The target is a SnoaL-like domain-containing protein, and the sequence used here may be just one domain of it. The site of interest spans a helix near its N terminus, a second helical stretch, a strand and the adjoining loops.

Target sequence: MPAAASTNTRSVVEDLLRRIGTGDPEHIAALYADQGDWRLDWPEAEHGRPATPWIRHRSTRADAAAHYRELAEHHLPQQADTEVERILVDGNDAVVLGEIRQTARSTGRAYRARFALHLTVENGLVTRHHVYEDSLAVAQAFETDRA

The binder is a 72-residue minibinder with two helices.

Starting sequence: SREARRRRLMAELRRLQKRLKAVQQALKEKKQEVAEKGKESEADSDKISFLEIKVAPIQRRIRIVKQELAAL

Backbone model:
């Protein structure tokens, strides 16, 4: 069972990554379950809320579409520069490792953020989407200078 | 200036077209390598997938740049 489950997981993850590249939020979200666990953490109590509304915990398919829409709204369309370095699969879980290379729309700053994306796939749909990324790089890119 | 914007957009278009060709060529070469040896390792599958993932974003960026150039 592990090999067959891993093959199915990899296929869904690869489809997800291809859809992300096309930039259509509803098409991307169609690979997400109607309820799940979409987590992008920020230590808000310690550091305040960043100007990055997509960095938060959400749970519905509509929220997944909103996530990708908000990403597109806050960056210049530069998805072509994101590098995927590895896809590690173990049963229903996958970790995508890479580096996001984007330009913040509000500041014009280009940035690089290494990331790990933990995905769980059940019945052909994503049920977990947890992002671990270089939050300092992201925060600095969106920080408005006082001048 | 409009002239400076045109030059930047043209340079970006050439860079993107060159990148697209490079990705497509690398993809062709990797698929041919796999076919010649008659088996596809997990590393081969990863490389093919990483290259395939790059195609659509580059194509989309090219379309956007062409639209911006046409609007000048």
């Amino acid at each position: 069972m592990p090999a067959a489950a891993s093959t199915n997981t990899r296929s869904v993850v690869e489809d997800l990554l291809r859809r992300i590249g096309t930039g259509d939020p509803e098409h991307i979200a169609a690979l997400y379950a109607d309820q799940g666990d979409w987590r992008l953490d920020w230590p808000e109590a310690e550091h305040g809320r960043p100007a990055t509304p997509w960095i938060r915990h959400r749970s519905t398919r509509a929220d997944a579409a909103a996530h990708y829409r908000e990403l597109a709204e806050h960056h210049l369309p530069q998805q072509a520069d994101t590098e995927v370095e590895r896809i590690l699969v173990d049963g229903n879980d996958a970790v995508v490792l890479g580096e996001i290379r984007q330009t913040a729309r509000s500041t014009g700053r280009a940035y690089r953020a290494r990331f790990a994306l933990h995905l769980t796939v059940e019945n052909g749909l994503v049920t977990r989407h947890h992002v671990y990324e270089d939050s300092l790089a992201v925060a600095q890119a969106f920080e408005t200078d006082r001048a | 200036s409009r002239e400076a914007r045109r030059r930047r957009l043209m340079a970006e278009l050439r860079r993107l077209q060159k990148r697209l060709k490079a990705v497509q060529q690398a993809l062709k070469e990797k698929k041919q390598e796999v076919a010649e040896k008659g088996k596809e390792s997990e590393a081969d599958s990863d490389k093919i997938s990483f290259l395939e993932i790059k195609v659509a974003p580059i194509q989309r960026r090219i379309r956007i740049v062409k639209q911006e150039l046409a609007a000048l």

All the structures and outcomes described here come from computation, and none has been measured in an experiment. Each mutant is made from the current lead, the best design so far, and compared with it. Edited positions always belong to the binder, and target residues are marked as such.

## Mutant 1: position 42

The first edit is E to D at position 42, in the second helix. The starting design has no reliable placement on the target, so E42 has no known partners. Predicted binding is about the same. Shortening the acid leaves the placement uncertain, and the start remains the current lead.

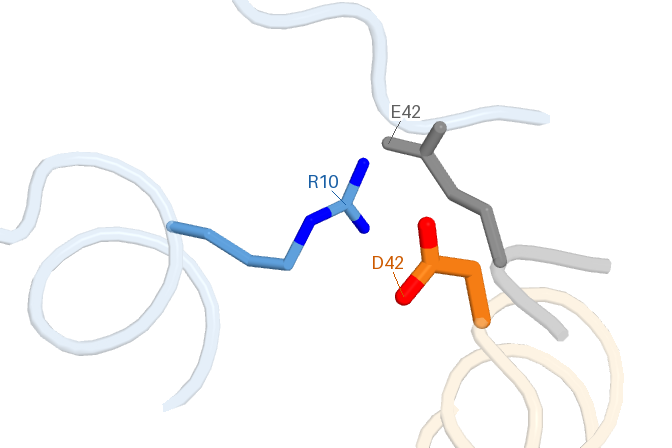
E to D at position 42, with the old side chain in gray, the new one in orange and target R10 in blue. Each close-up shows one of several predicted models, with close polar atoms joined by dashes; only those that persist from model to model count as bonds in the text.

## Mutant 2: position 54

K to H at position 54 replaces a second-helix lysine whose contacts cannot yet be assigned. The edit is predicted to impair binding and is dropped. Losing the positive charge may matter, but there is no dependable pose to confirm it.

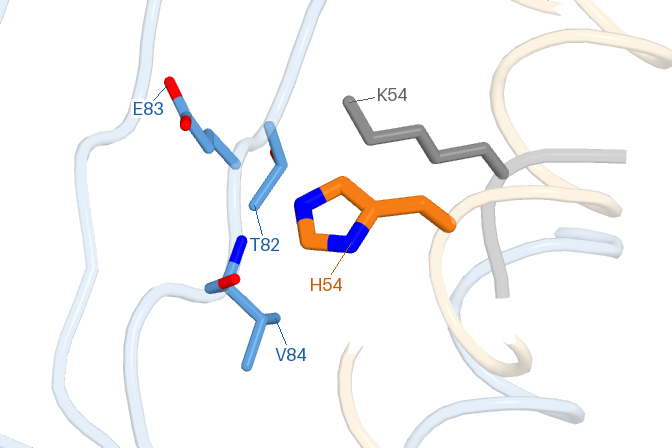
K to H at position 54, with target T82, E83 and V84.

## Mutant 3: positions 46 and 53

This mutant pairs D to G at position 46 with I to A at position 53, both second-helix sites with unknown partners. It is inferior by the score and is set aside. The pose stays unresolved. Glycine could loosen the helix and alanine offers less nonpolar surface, so either edit might be responsible.

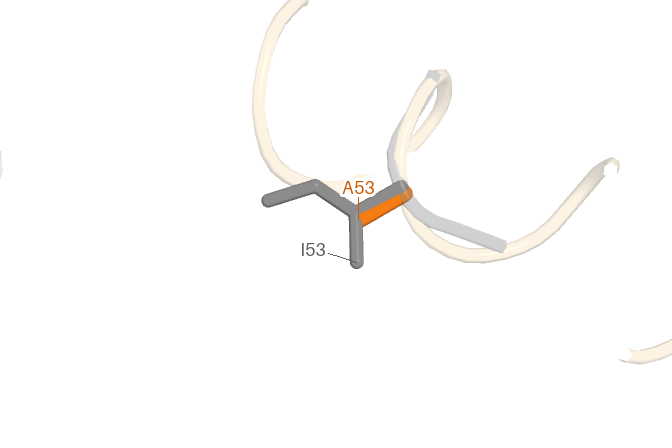
I to A at position 53, with the old binder overlaid on the new pose and no target residue near enough to draw.

## Mutant 4: positions 46 and 56

Next come D to S at position 46 and A to V at position 56, again without known contacts. Predicted binding is weaker, so neither is kept. No trustworthy pose explains this, though valine generally suits a helix less well than alanine.

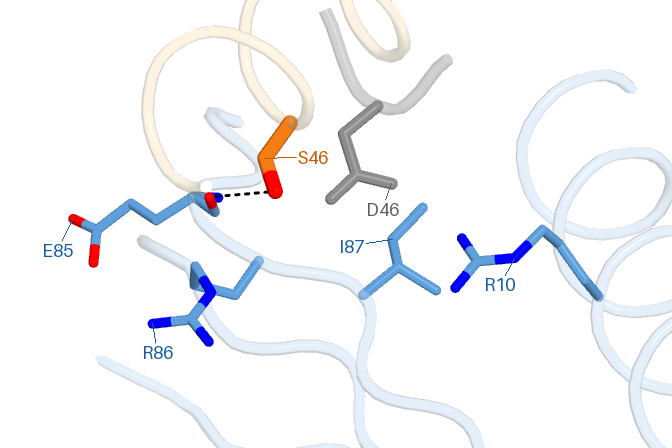
D to S at position 46, with target R10, E85, R86 and I87.

## Mutant 5: position 50

F to D at position 50 swaps a second-helix aromatic ring, its partners undetermined, for a short acid. This is predicted to diminish binding, and F50 stays. The placement is still unclear, but the position may dislike negative charge or need a larger side chain.

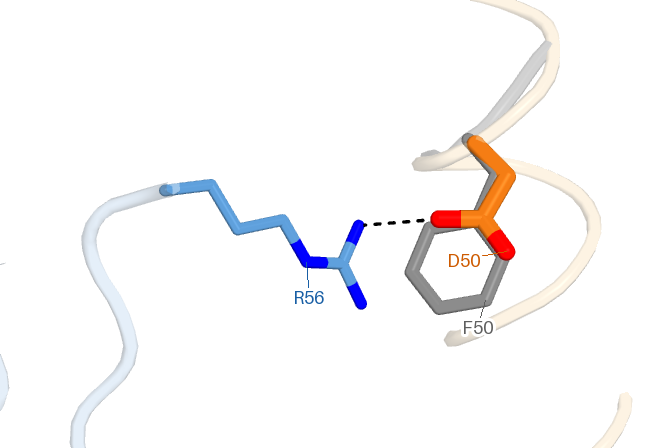
F to D at position 50, with target R56 and the old binder overlaid on the new pose.

## Mutant 6: positions 42 and 50

E to Y at position 42 comes with F to I at position 50, and neither old residue has assignable contacts. Predicted binding hardly moves, and the start remains the current lead. The pose is still uncertain, although isoleucine may be a fair nonpolar substitute for phenylalanine.

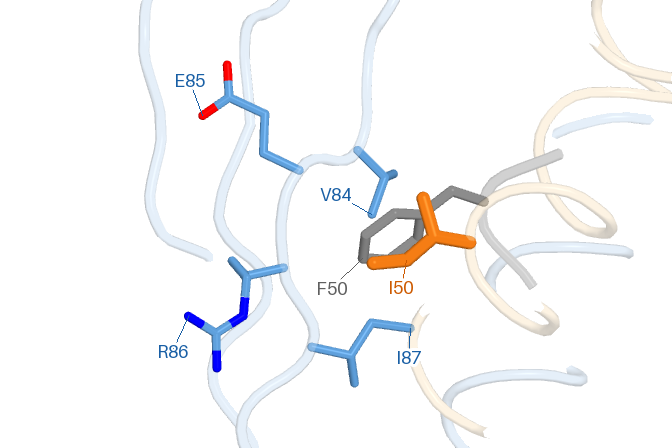
F to I at position 50, with target V84, E85, R86 and I87.

## Mutant 7: positions 12 and 46

E to M at position 12, in the first helix, is combined with D to E at position 46. The partners of both original acids are unknown. The pair is predicted to improve binding and becomes the current lead.

The binder now has a credible pose, in which M12 rests against target Q78 and E46 has no consistent partner. Methionine may cover the glutamine's side chain better than a charged group can, but the two edits are not separated here.

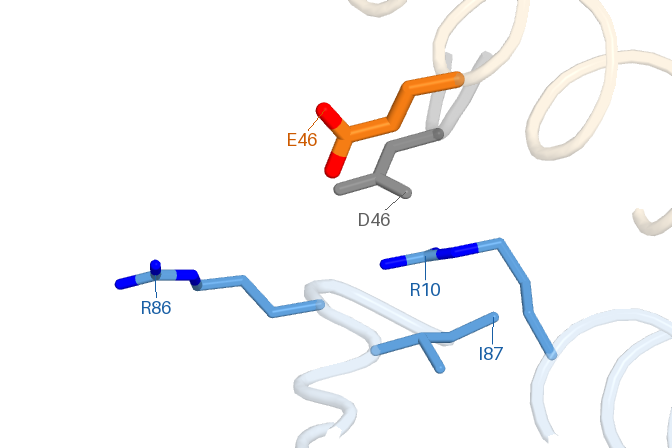
D to E at position 46, with target R10, R86 and I87.

## Mutant 8: positions 45 and 57

The second helix receives S to R at position 45 and P to Q at position 57. S45 has no lasting contact, while P57 lies against target G21. Predicted binding is far stronger, and both edits join the current lead.

R45 lies along target R10 and E14, forming a salt bridge with the latter and a hydrogen bond to target S11. Q57 hydrogen bonds to the backbone of target T82. Binder E52 gains packing and a salt bridge with target R18, while binder S49 trades its hydrogen bond to target E14 for packing. Removing a mid-helix proline probably steadies the binding face, and arginine adds reach, but neither edit can take sole credit.

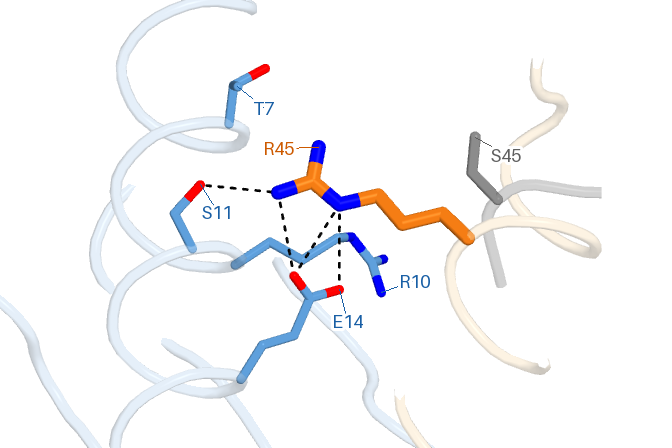
S to R at position 45, with target T7, R10, S11 and E14.

## Mutant 9: position 52

E to D at position 52 shortens the acid that touches target R18 and pairs with its charge. The mutant is comparable by the score, so E52 stays. D52 has no regular partner, and binder I53 also loses touch with target R18. That salt bridge seems to contribute little, perhaps because water competes for both charges.

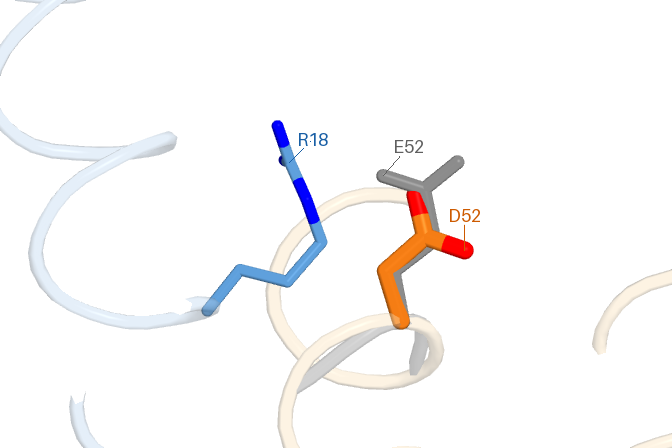
E to D at position 52, with target R18.

## Mutant 10: positions 49 and 68

The edits are S to E at position 49 and E to D at position 68, near the end of the second helix. S49 sits against target E14, and E68 hydrogen bonds to target Q78. Together they are predicted to impair binding severely, and both are discarded.

D68 keeps its hydrogen bond. E49 gains a salt bridge with target R18 but brings its negative charge close to target E14, and binder E52 stops packing against target R18. Repulsion between the acids is the likeliest cause, though it is not tested alone.

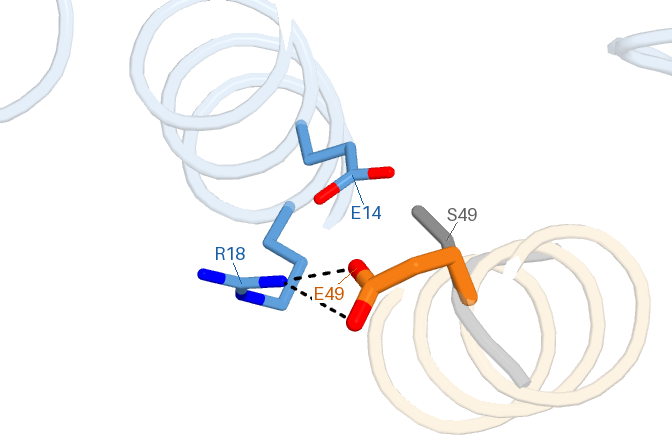
S to E at position 49, with target E14 and R18.

## Mutant 11: position 61

R to H at position 61 changes a second-helix arginine that lies across target Q78, Q79 and A80. It also hydrogen bonds to the backbone of target Q78 and A80 and forms a salt bridge with target D81. Predicted binding is far weaker, so R61 stays.

H61 bonds to the backbone of target P77 and A80 but packs only against target Q78. Its link to target D81 is gone, as is that of binder R19, and binder K54 loses its bond to the target T82 backbone. Histidine probably lacks the length and charge to hold this network together.

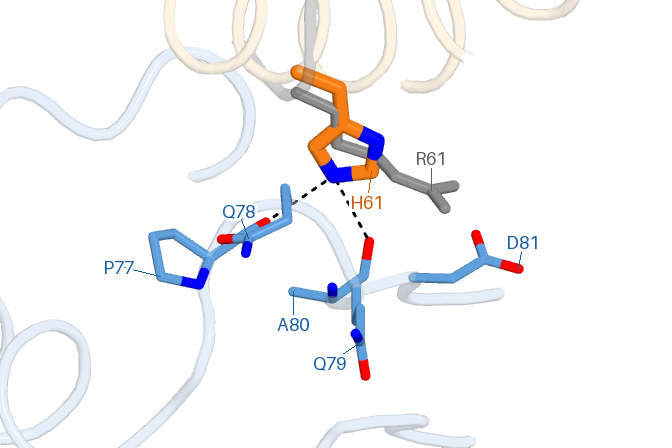
R to H at position 61, with target residues P77 through D81.

## Mutant 12: positions 45 and 64

R to Y at position 45 accompanies I to G at position 64. R45 engages target R10, S11 and E14, while I64, farther along the same helix, covers target P77 and Q78. The mutant is greatly inferior by the score and is dropped.

Y45 finds no stable contact, and G64 only grazes its partners. Binder E46 loses a salt bridge with target R86 that it makes in the current lead. New contacts from binder S49 to target E14 and from binder R60 to target I20 and G21 do not compensate. Lost packing and a more flexible helix could both contribute.

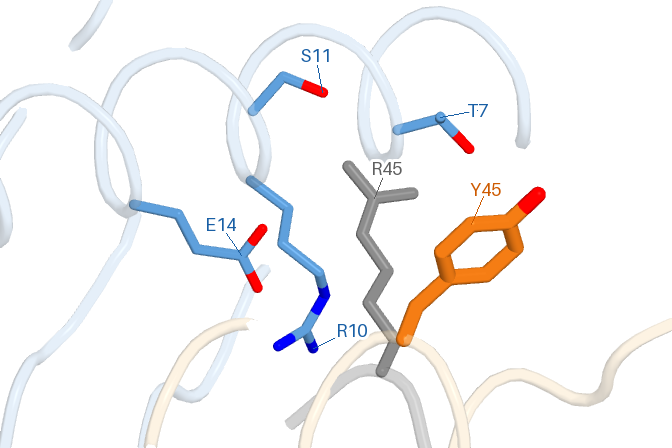
R to Y at position 45, with target T7, R10, S11 and E14.

## Mutant 13: position 64

I to Q at position 64 puts a polar side chain where isoleucine meets target P77 and Q78. The edit is predicted to diminish binding and is not kept. Q64 touches the same residues, so the contacts alone do not explain the result. A nonpolar side chain probably suits the proline ring better.

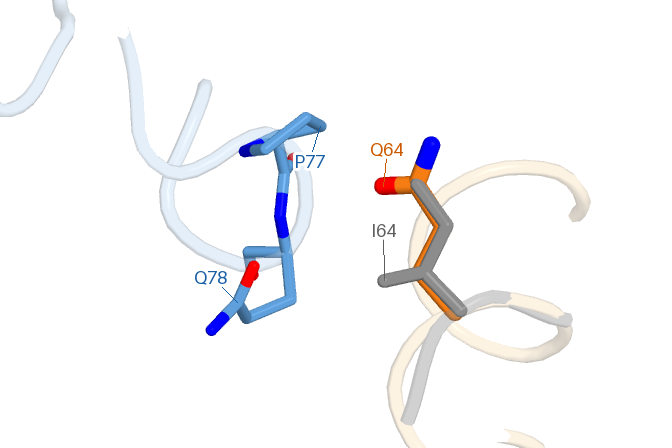
I to Q at position 64, with target P77 and Q78.

## Mutant 14: positions 53 and 61

Here the edits are I to E at position 53 and R to E at position 61. I53 rests on target L17 and R18, and R61 spans target Q78 through D81. Predicted binding is much weaker, and the current lead stands.

The binder can no longer be placed reliably. Plausibly, E53 spoils a nonpolar contact and E61 repels target D81, but their shares are unknown.

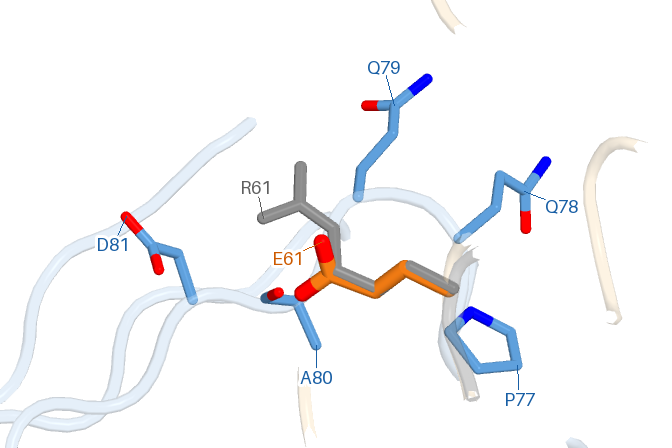
R to E at position 61, with the mutant overlaid on the earlier design's pose beside target P77 through D81.

## Mutant 15: positions 19 and 54

R to P at position 19, in the first helix, is paired with K to R at position 54. Both old residues form salt bridges with target D81, and K54 also reaches target E83 and the backbone of target T82. The pair is inferior by the score and is left behind.

P19 has no steady partner, R54 only brushes target E83, and binder R61 loses its salt bridge with target D81. Proline may distort the first helix, or the bulkier arginine may fit poorly in lysine's place.

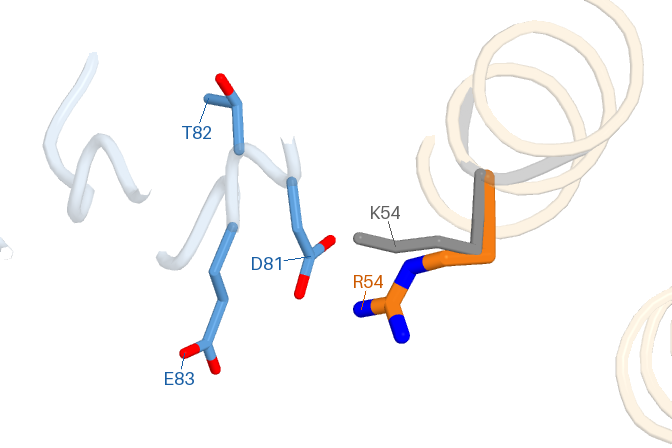
K to R at position 54, with target D81, T82 and E83.

## Mutant 16: positions 45 and 68

This mutant carries R to Q at position 45 and E to L at position 68. R45 contacts target R10, S11 and E14, and E68 hydrogen bonds to target Q78. Predicted binding is essentially unchanged, and neither edit is adopted.

Q45 makes no persistent contact, L68 leans on target Q78, and binder E52 loses its packing against target R18. Either the R45 contacts matter less than they appear to, or leucine offsets their loss.

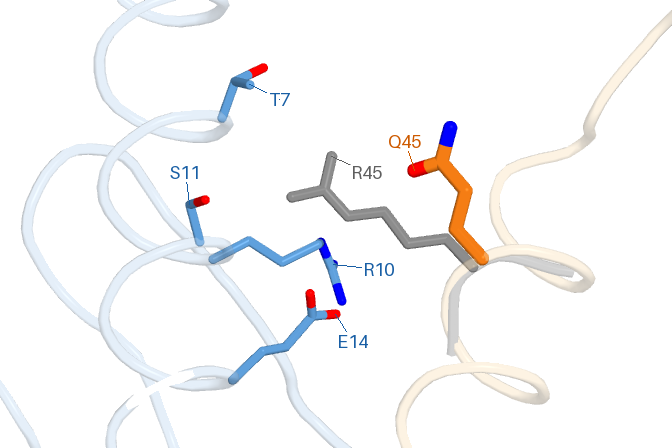
R to Q at position 45, with target T7, R10, S11 and E14.

## Mutant 17: positions 45 and 65

R to F at position 45 replaces the same arginine beside target E14, while V to W at position 65 enlarges a second-helix residue touching target Q78. The combination is predicted to impair binding and is rejected.

F45 just skims target E14. W65 stays against target Q78 and bonds to its backbone. Binder S49 gains a hydrogen bond to target E14, and binder R60 meets target P77. The lost arginine contacts or the bulk of tryptophan may outweigh these additions.

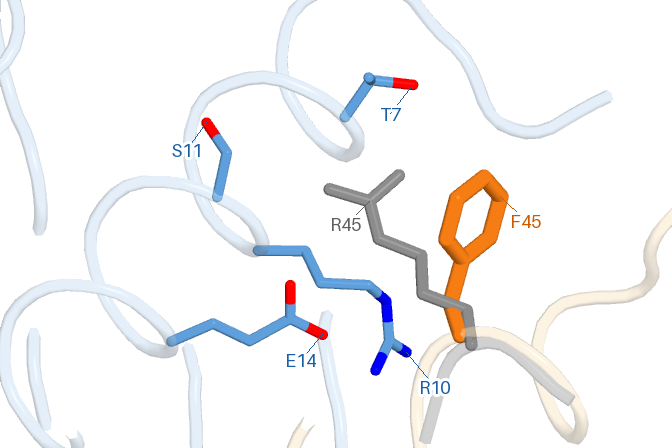
R to F at position 45, with target T7, R10, S11 and E14.

## Mutant 18: positions 46 and 50

E to D at position 46 comes with F to I at position 50. E46 packs and forms a salt bridge with target R86 and bonds to the backbone of target I87. F50 lies along the target strand from V84 to I87. The mutant is about level by the score, so the current lead is retained.

D46 pairs with target R10 instead, and I50 touches only target V84 and E85. An acid at position 46 can apparently use either arginine, and the ring's broader coverage seems dispensable.

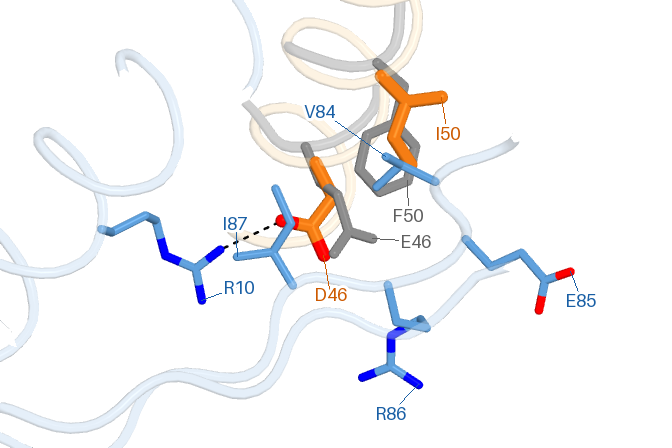
F to I at position 50 and E to D at position 46, with target R10 and V84 through I87.

## Mutant 19: position 50

F to K at position 50 replaces the ring lying along target V84 through I87 with a flexible, positively charged side chain. The edit is predicted to boost binding and enters the current lead.

K50 packs against target V84 and E85 and hydrogen bonds to the latter's backbone. Its carbon chain probably preserves the useful packing while its amine adds a polar contact near an acidic residue. That fits the apparent tolerance of isoleucine and the poorer result with aspartate.

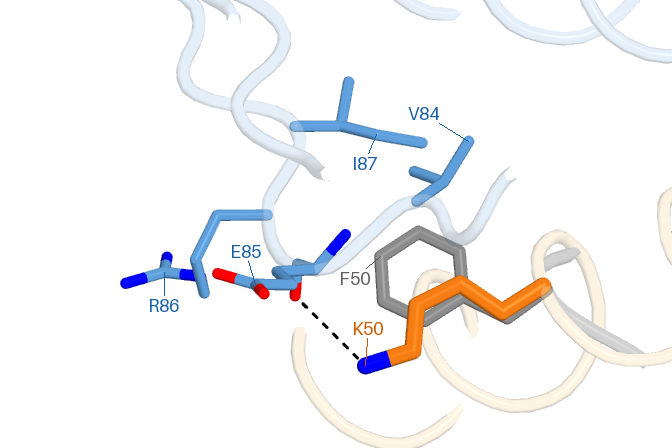
F to K at position 50, with target V84, E85, R86 and I87.

## What the predictions favor

Mutant 19 is the best design overall, with a confidently modelled interface and far stronger predicted binding than the start. It differs from the start by M12, R45, E46, K50 and Q57.

Final sequence: SREARRRRLMAMLRRLQKRLKAVQQALKEKKQEVAEKGKESEADREKISKLEIKVAQIQRRIRIVKQELAAL

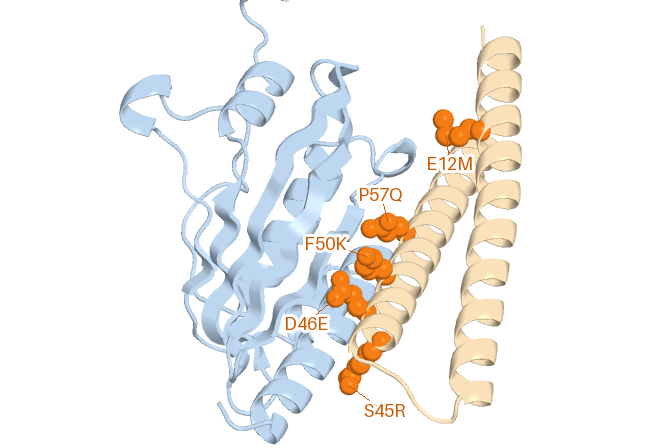
The whole final complex, with the target in pale blue, the binder in pale orange and side chains that differ from the start as orange spheres.

The predictions favor an unbroken second helix that presents positive side chains to the target's acidic loop and strand. The clearest need is arginine at position 61, which reaches target D81 and the neighboring backbone, with binder R19 and K54 sharing that acid. Lysine is preferred at position 50, and binder Q57 adds another bond to the target backbone.

Nonpolar side chains suit position 64, against target P77 and Q78, and probably positions 53 and 12, though those are changed only in pairs. A small neutral residue appears to suit position 49 beside target E14. Binder R45 reaches the same acid but may be replaceable, and positions 46 and 52 tolerate either acidic side chain once the pose is established.

The predictions argue against histidine at position 61, glutamine at position 64 and, on the starting design, aspartate at position 50 and histidine at position 54. The paired edits also suggest avoiding acids at positions 49, 53 and 61, aromatic rings at position 45, and proline or glycine within the helices.